# Binder substitutions against a DUF4440 domain-containing protein

The target is a DUF4440 domain-containing protein from unclassified Chloroflexota.

Target sequence: MQYEGVLAELMTLESAAMERWRKGDPWGFIELYAPDTTYFDTGTPRRINGREALSAEYKQRQGKIFYDVMDFLDPRVQVHGDMAVLFYRFLSTVLNSDGSVSSRTPWNCTEVYQRINGSWKIIHNHWSQIRGERY

Starting minibinder: MKVTFKEGGYTFELEFEKKGDEIILYIRVRLDDNGELFMFRIFKASKKDDGSFKILDKQIKESIKIAKELLQ

In silico complex, binder last:
Amino acid sequence: MQYEGVLAELMTLESAAMERWRKGDPWGFIELYAPDTTYFDTGTPRRINGREALSAEYKQRQGKIFYDVMDFLDPRVQVHGDMAVLFYRFLSTVLNSDGSVSSRTPWNCTEVYQRINGSWKIIHNHWSQIRGERY
Amino acid sequence: MKVTFKEGGYTFELEFEKKGDEIILYIRVRLDDNGELFMFRIFKASKKDDGSFKILDKQIKESIKIAKELLQ
């Protein structure tokens, strides 16, 4: 089934981008976005329009957010022609120096990819924090 | 370094990457039946040496626990 190949490809892109982010390189994520991408998360009260505006937002956040453990849970993809919707639950965990959990934040993530010039690019990304005691 | 093992109907693919004094552990958990990825964890080991193997072992065990809970 073609979805498994696309899922593997997109998760490879995600993990590579996350690794560069952890090394202080935001371009790992910025390069995944299409020039006219759009973006939502809980820290953006209005939709961010365009990769340039989004990269400015990402650069402001870099160095201020540290996660010791990152879990991508139950990732799925739906593929329709040259478009793919990647979605997963995400857990971000910050540890104390003794290894105990300081904080753990659950998220739902939806990323819409389009294949542009042979490469998958994100044309819309939405991160919502899961509230309550469910996670 | 890459390590693969099976546990309770899943295949765990562990990848260790050393970056200076840090170790990054990647854990991919796949269903044995169809190879489908259903959990991916990234963990950076503490820079403090005391108990570092205990911390890595704890992360592996926690990943097994979470994988089992997701299959319920």

Every structure and outcome here is a computed prediction, and none rests on measurement.

## Step 1: K48->R and Q59->F

With K48->R and Q59->F, the binder is predicted to bind worse than the starting design, which remains the current lead. Loop residue K48 has no lasting target contact, and helix residue Q59 only grazes target V69. The variant cannot be placed reliably, and these sparse contacts do not explain why.

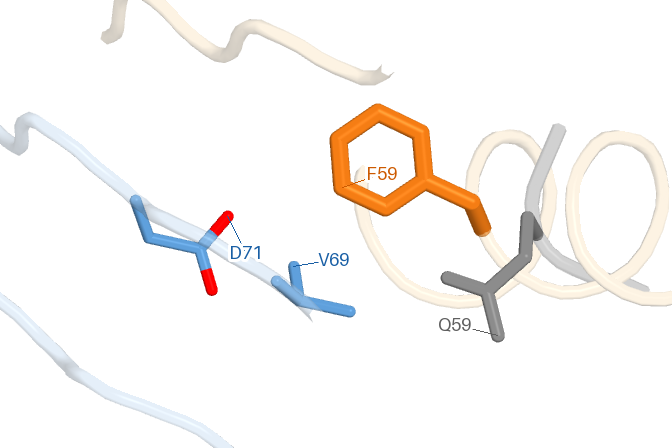
Q59->F beside target V69 and D71, with the old side chain in gray, the new one in orange and target residues in blue. Only one of the repeated predictions is pictured each time, with dashes for its possible hydrogen bonds; the description keeps to bonds found in a majority of the models.

## Step 2: E36->W, R41->F and I42->K

Substituting E36->W, R41->F and I42->K in strand 4 reduces predicted binding. In the current lead, E36 and R41 form salt bridges with target R76 and D71 respectively, while I42 rests against target M70. The variant's pose is uncertain, but removing the charge pairs and putting lysine in a nonpolar contact are both plausible costs.

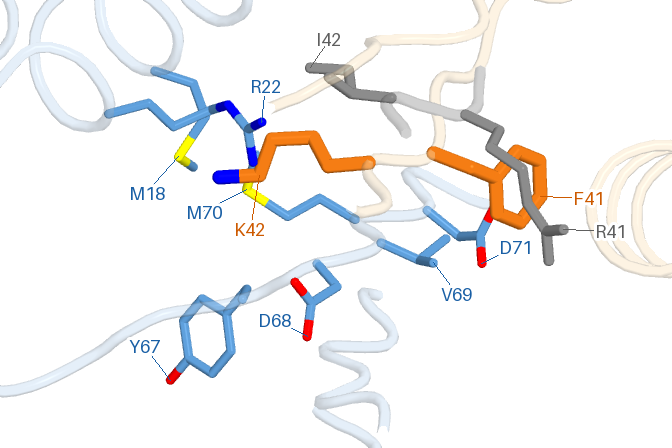
I42->K and R41->F, overlaid on the earlier pose, near target V69, M70 and D71.

## Step 3: F43->V and K44->V

The strand 4 pair F43->V and K44->V comes out behind in the prediction. Binder F43 lies against target V69, and K44 against target R22 despite their like charges. No dependable pose emerges. Valine would relieve that repulsion, so the lost aromatic ring may be the cost, although the two effects are not separated.

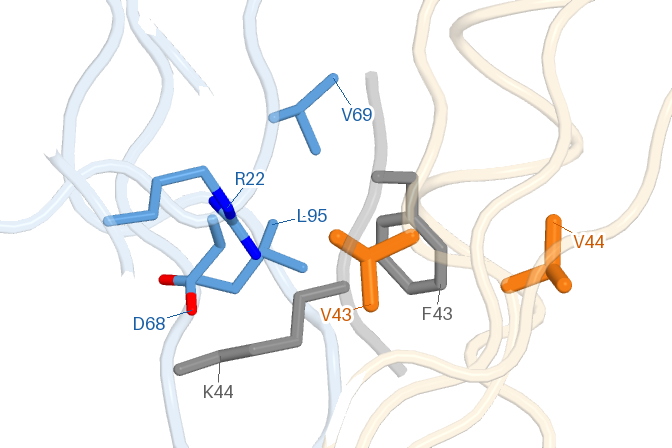
F43->V and K44->V, overlaid on the earlier pose, near target R22, D68 and V69.

## Step 4: R41->M and F43->Q

A binder carrying R41->M and F43->Q is less likely to bind, by the model. Both original side chains touch target V69, and R41 also pairs with target D71. Methionine cannot keep that salt bridge and glutamine offers less nonpolar surface, which may be why the variant finds no convincing placement.

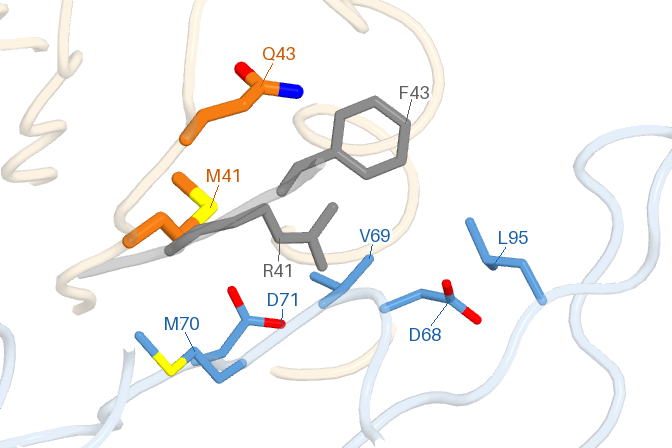
R41->M and F43->Q with target V69, D71 and their neighbors.

## Step 5: F38->L and F40->Y

With F38->L and F40->Y in strand 4, predicted binding is improved, and both enter the current lead. L38 keeps the backbone hydrogen bond to target D74. Y40 preserves the contacts with target S15 and F72, reaches target M11 and adds a hydrogen bond to S15. Tyrosine plausibly suits this partly polar patch, though its effect is not isolated.

Elsewhere, binder E22 and K44 gain salt bridges to target R22 and D68 respectively, while binder E36 nears the like charge of target D74.

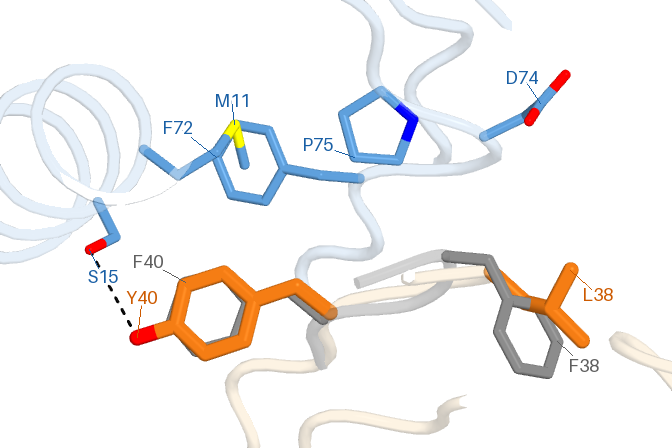
F40->Y and F38->L with target M11, S15, F72 and D74.

## Step 6: I42->Y and E62->A

Combining I42->Y and E62->A gives a design predicted to bind far worse than the current lead. I42 fits against target S15 and M70, and helix residue E62 forms a salt bridge with target R104. Tyrosine may be too bulky here, and alanine cannot pair with arginine, but the new pose is too uncertain to confirm either cost.

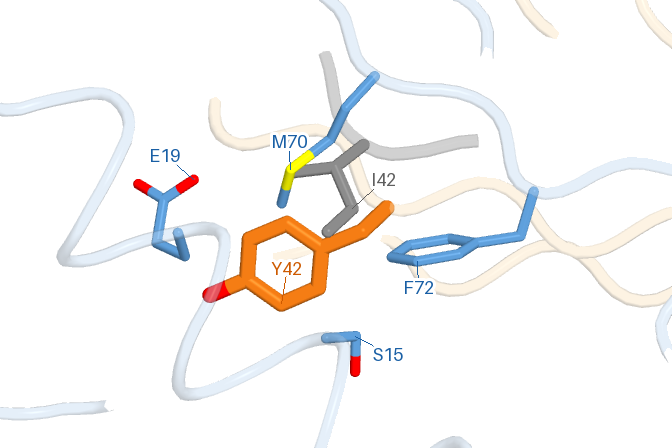
I42->Y among target S15, E19, M70 and F72.

## Step 7: Y40->S and I66->W

Predicted binding drops sharply with Y40->S and I66->W. Beforehand, Y40 spans target M11, S15 and F72, and helix residue I66 meets target L73. Afterward, no reliable complex appears. Serine would probably leave a gap, while tryptophan might crowd the helix contact.

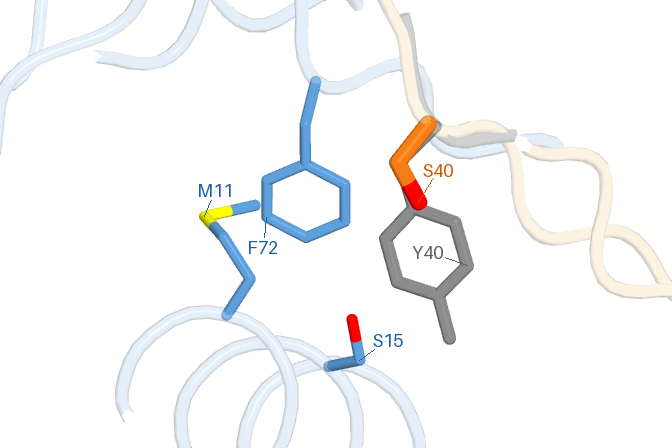
Y40->S facing target M11, S15 and F72.

## Step 8: L37->F, I42->V and L70->R

Together, L37->F, I42->V and L70->R make the design much less likely to bind, by the model. In strand 4, L37 touches target P75 and I42 touches target S15 and M70, while helix residue L70 meets target L73. The variant has no trustworthy pose. These largely nonpolar contacts may tolerate changes of size or charge poorly.

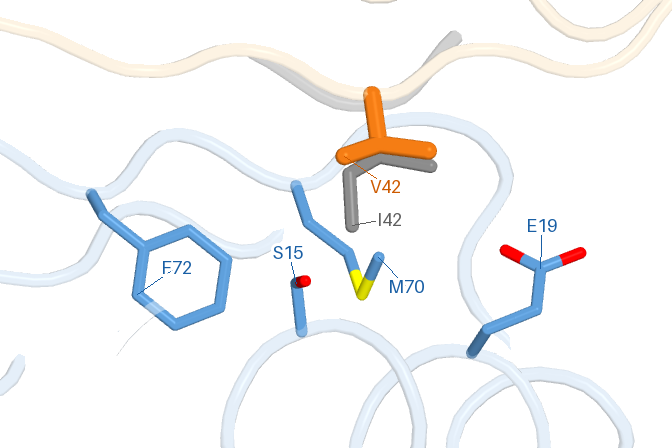
I42->V beside target S15, E19, M70 and F72.

## Step 9: R30->F and Q59->N

The variant with R30->F and Q59->N comes out ahead in the prediction and becomes the current lead. In strand 3, R30 has no persistent partner, whereas F30 lies against target Y3. Binder R28 also engages Y3, and binder N34 gains a backbone hydrogen bond to target Q2.

Binder E62 loses its salt bridge to target R104, and binder E36 its like-charge contact with target D74. Position 59 makes no stable contact in either form, so the gain probably comes from engaging the target's N-terminal loop.

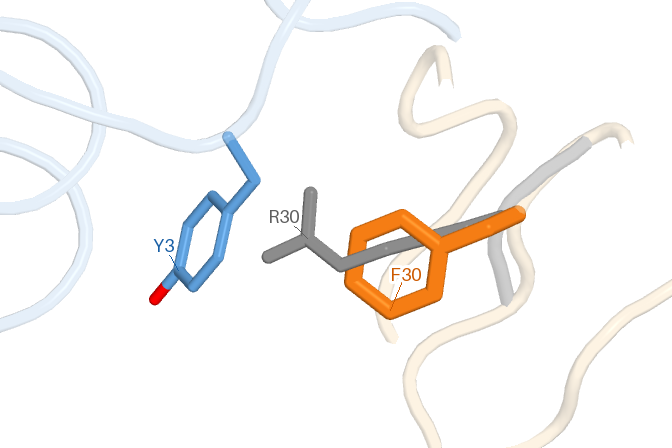
R30->F next to target Y3.

## Step 10: I42->L and K44->V

With I42->L and K44->V, the design is predicted to bind better, and both substitutions are kept. L42 retains the contacts with target S15 and M70 and extends to target E19 and F72. V44 gives up the salt bridge to target D68 but keeps the backbone bond, and sits against D68 and target R22 without charge repulsion. Binder K19 gains a salt bridge to target E19.

Leucine's shape seems to suit this site. The result also casts suspicion on F43->V in step 3, although the background differs.

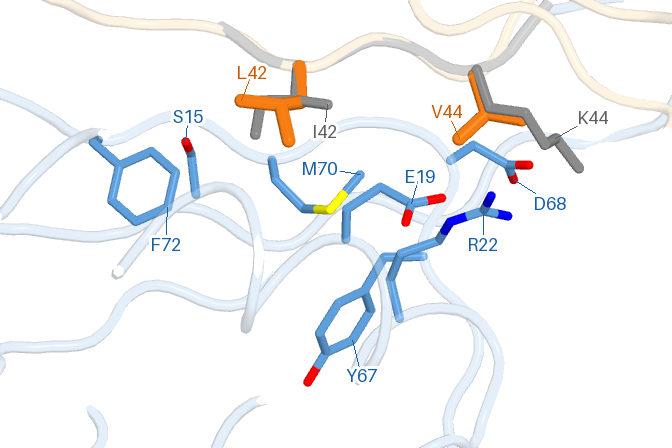
I42->L and K44->V with target S15, E19, R22, D68, M70 and F72.

## Step 11: Y40->F and I66->R

Predicted binding is reduced by Y40->F and I66->R. F40 makes the same contacts as Y40, which shows no hydrogen bond to target S15 in the current lead. R66 still touches target L73 and adds target L91, but brings positive charge near target R104. That repulsion may contribute, even though binder R41 no longer sits close to R104.

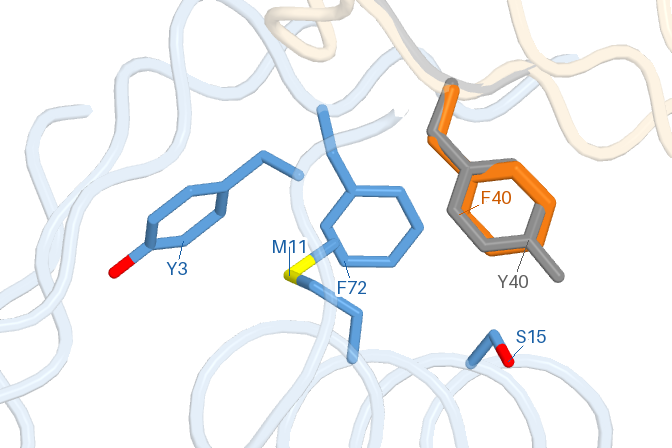
Y40->F among target Y3, M11, S15 and F72.

## Step 12: L38->M and L70->V

The pair L38->M and L70->V falls far behind in the prediction. M38 keeps the backbone bond to target D74, while position 70 shifts from target L73 to D74. Binder N34 and E36 lose hydrogen bonds to target Q2 and M1, although E36 gains a salt bridge to target R76. Valine may be too short to maintain the original helix contact.

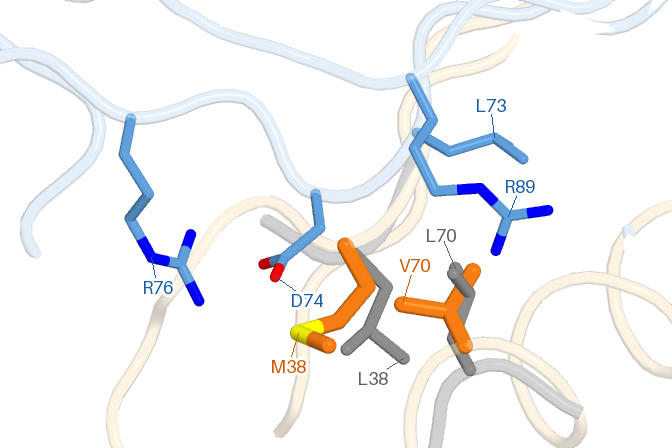
L38->M and L70->V near target L73, D74, R76 and R89.

## Step 13: E22->D and I24->K

Introducing E22->D and I24->K in strand 3 makes binding less likely, by the model. Binder E22 forms a salt bridge with target R22, which the shorter D22 hardly reaches. K24 keeps isoleucine's contact with target E19 and adds a salt bridge, but binder K19 loses its own bridge to that residue. The new lysine thus seems only to replace an existing charge pair.

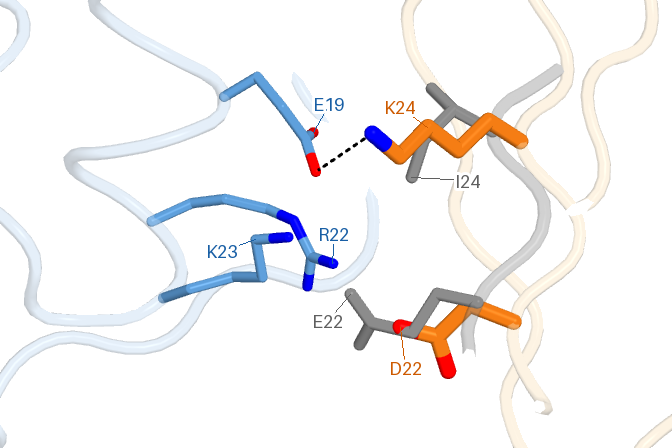
E22->D and I24->K opposite target E19, R22 and K23.

## Step 14: E22->K, R28->N and G35->Q

With E22->K, R28->N and G35->Q, predicted binding is greatly reduced. K22 loses the salt bridge to target R22, and N28 no longer lies against target Y3. Position 35 trades a faint touch on target Q2 for one on Y3. Binder K19 and N34 also release target E19 and Q2, suggesting that two separate patches weaken together.

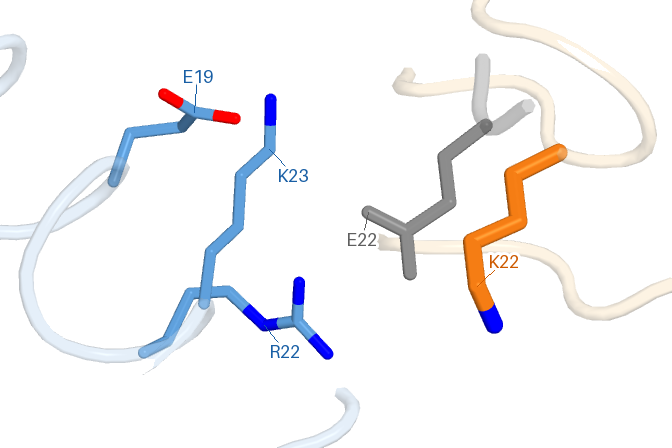
E22->K with target E19, R22 and K23.

## Step 15: I24->T and L38->Q

The design bearing I24->T and L38->Q is predicted to bind much worse. T24 only brushes target E19, where I24 rests against it, and binder K19 loses its salt bridge there. Q38 retains the backbone bond to target D74. New salt bridges from binder E22 and E36 to target K23 and R76 apparently do not compensate.

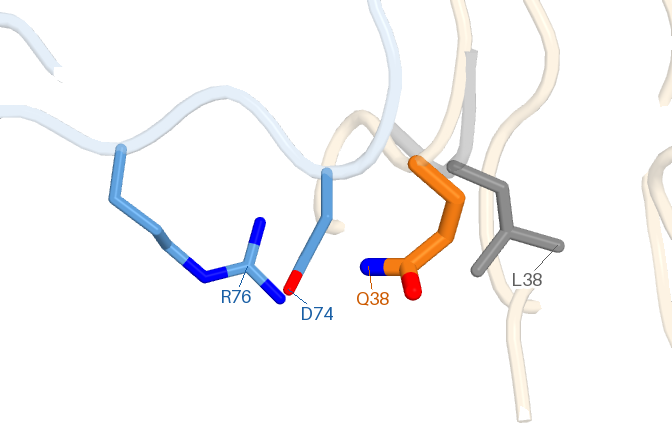
L38->Q beside target D74 and R76.

## Step 16: N34->T, G51->L and K58->Q

The combination N34->T, G51->L and K58->Q is more likely to bind, by the model, and is carried forward. Loop residue T34 keeps the backbone hydrogen bond to target Q2, and loop position 51 has no regular target partner before or after. In the helix, Q58 loses lysine's hydrogen bond to the backbone of target G99. Binder Y40 gains contact with target Y3, but the substituted residues' own contacts do not explain the improvement.

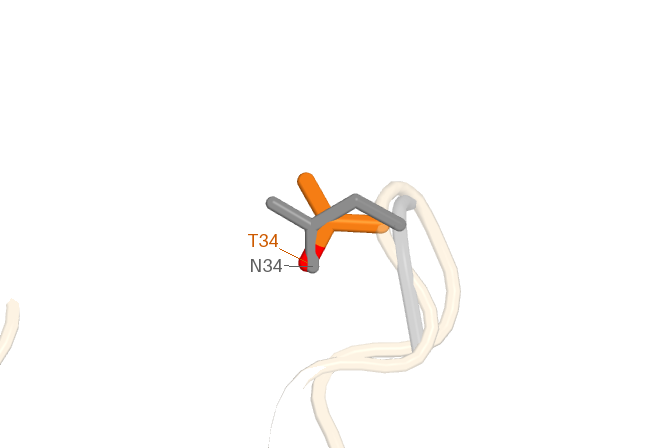
N34->T, with no target residue near enough to be drawn.

## The resulting design

The lead after step 16 is the best overall and is predicted to bind far better than the start, with a confidently modelled interface. It carries R30->F, N34->T, F38->L, F40->Y, I42->L, K44->V, G51->L, K58->Q and Q59->N.

Final sequence: MKVTFKEGGYTFELEFEKKGDEIILYIRVFLDDTGELLMYRLFVASKKDDLSFKILDQNIKESIKIAKELLQ

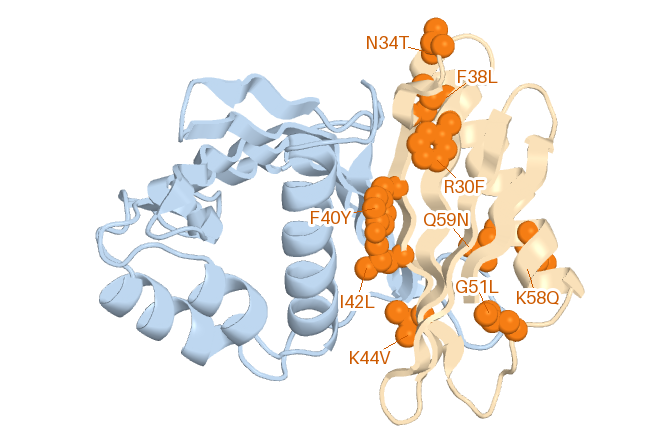
The whole final complex, with the target in pale blue, the binder in pale orange and side chains that differ from the start as orange spheres.

## What this target wants from a binder

The predictions favor a strand whose backbone pairs with the target, binder positions 38, 40, 42 and 44 bonding to target D74, F72, M70 and D68. Since substitutions come in groups, individual preferences are inferred. The favored strand has leucines at 37 and 38, tyrosine at 40, arginine at 41 facing target D71, leucine at 42, phenylalanine at 43 against target V69, and an uncharged valine at 44 beside target R22.

Around that strand, the predictions favor binder R28 and F30 on target Y3, and the aliphatic binder residues I66 and L70 on target L73. Along the target helix, binder K19 and I24 meet target E19, while binder E22 pairs with target R22.

The model disfavors designs that shrink the aromatic residues at 40 or 43, put a charged, aromatic or smaller residue at 42, place arginine at 66 or 70, shorten residue 70, or disrupt the salt bridges to target E19, R22 and D71.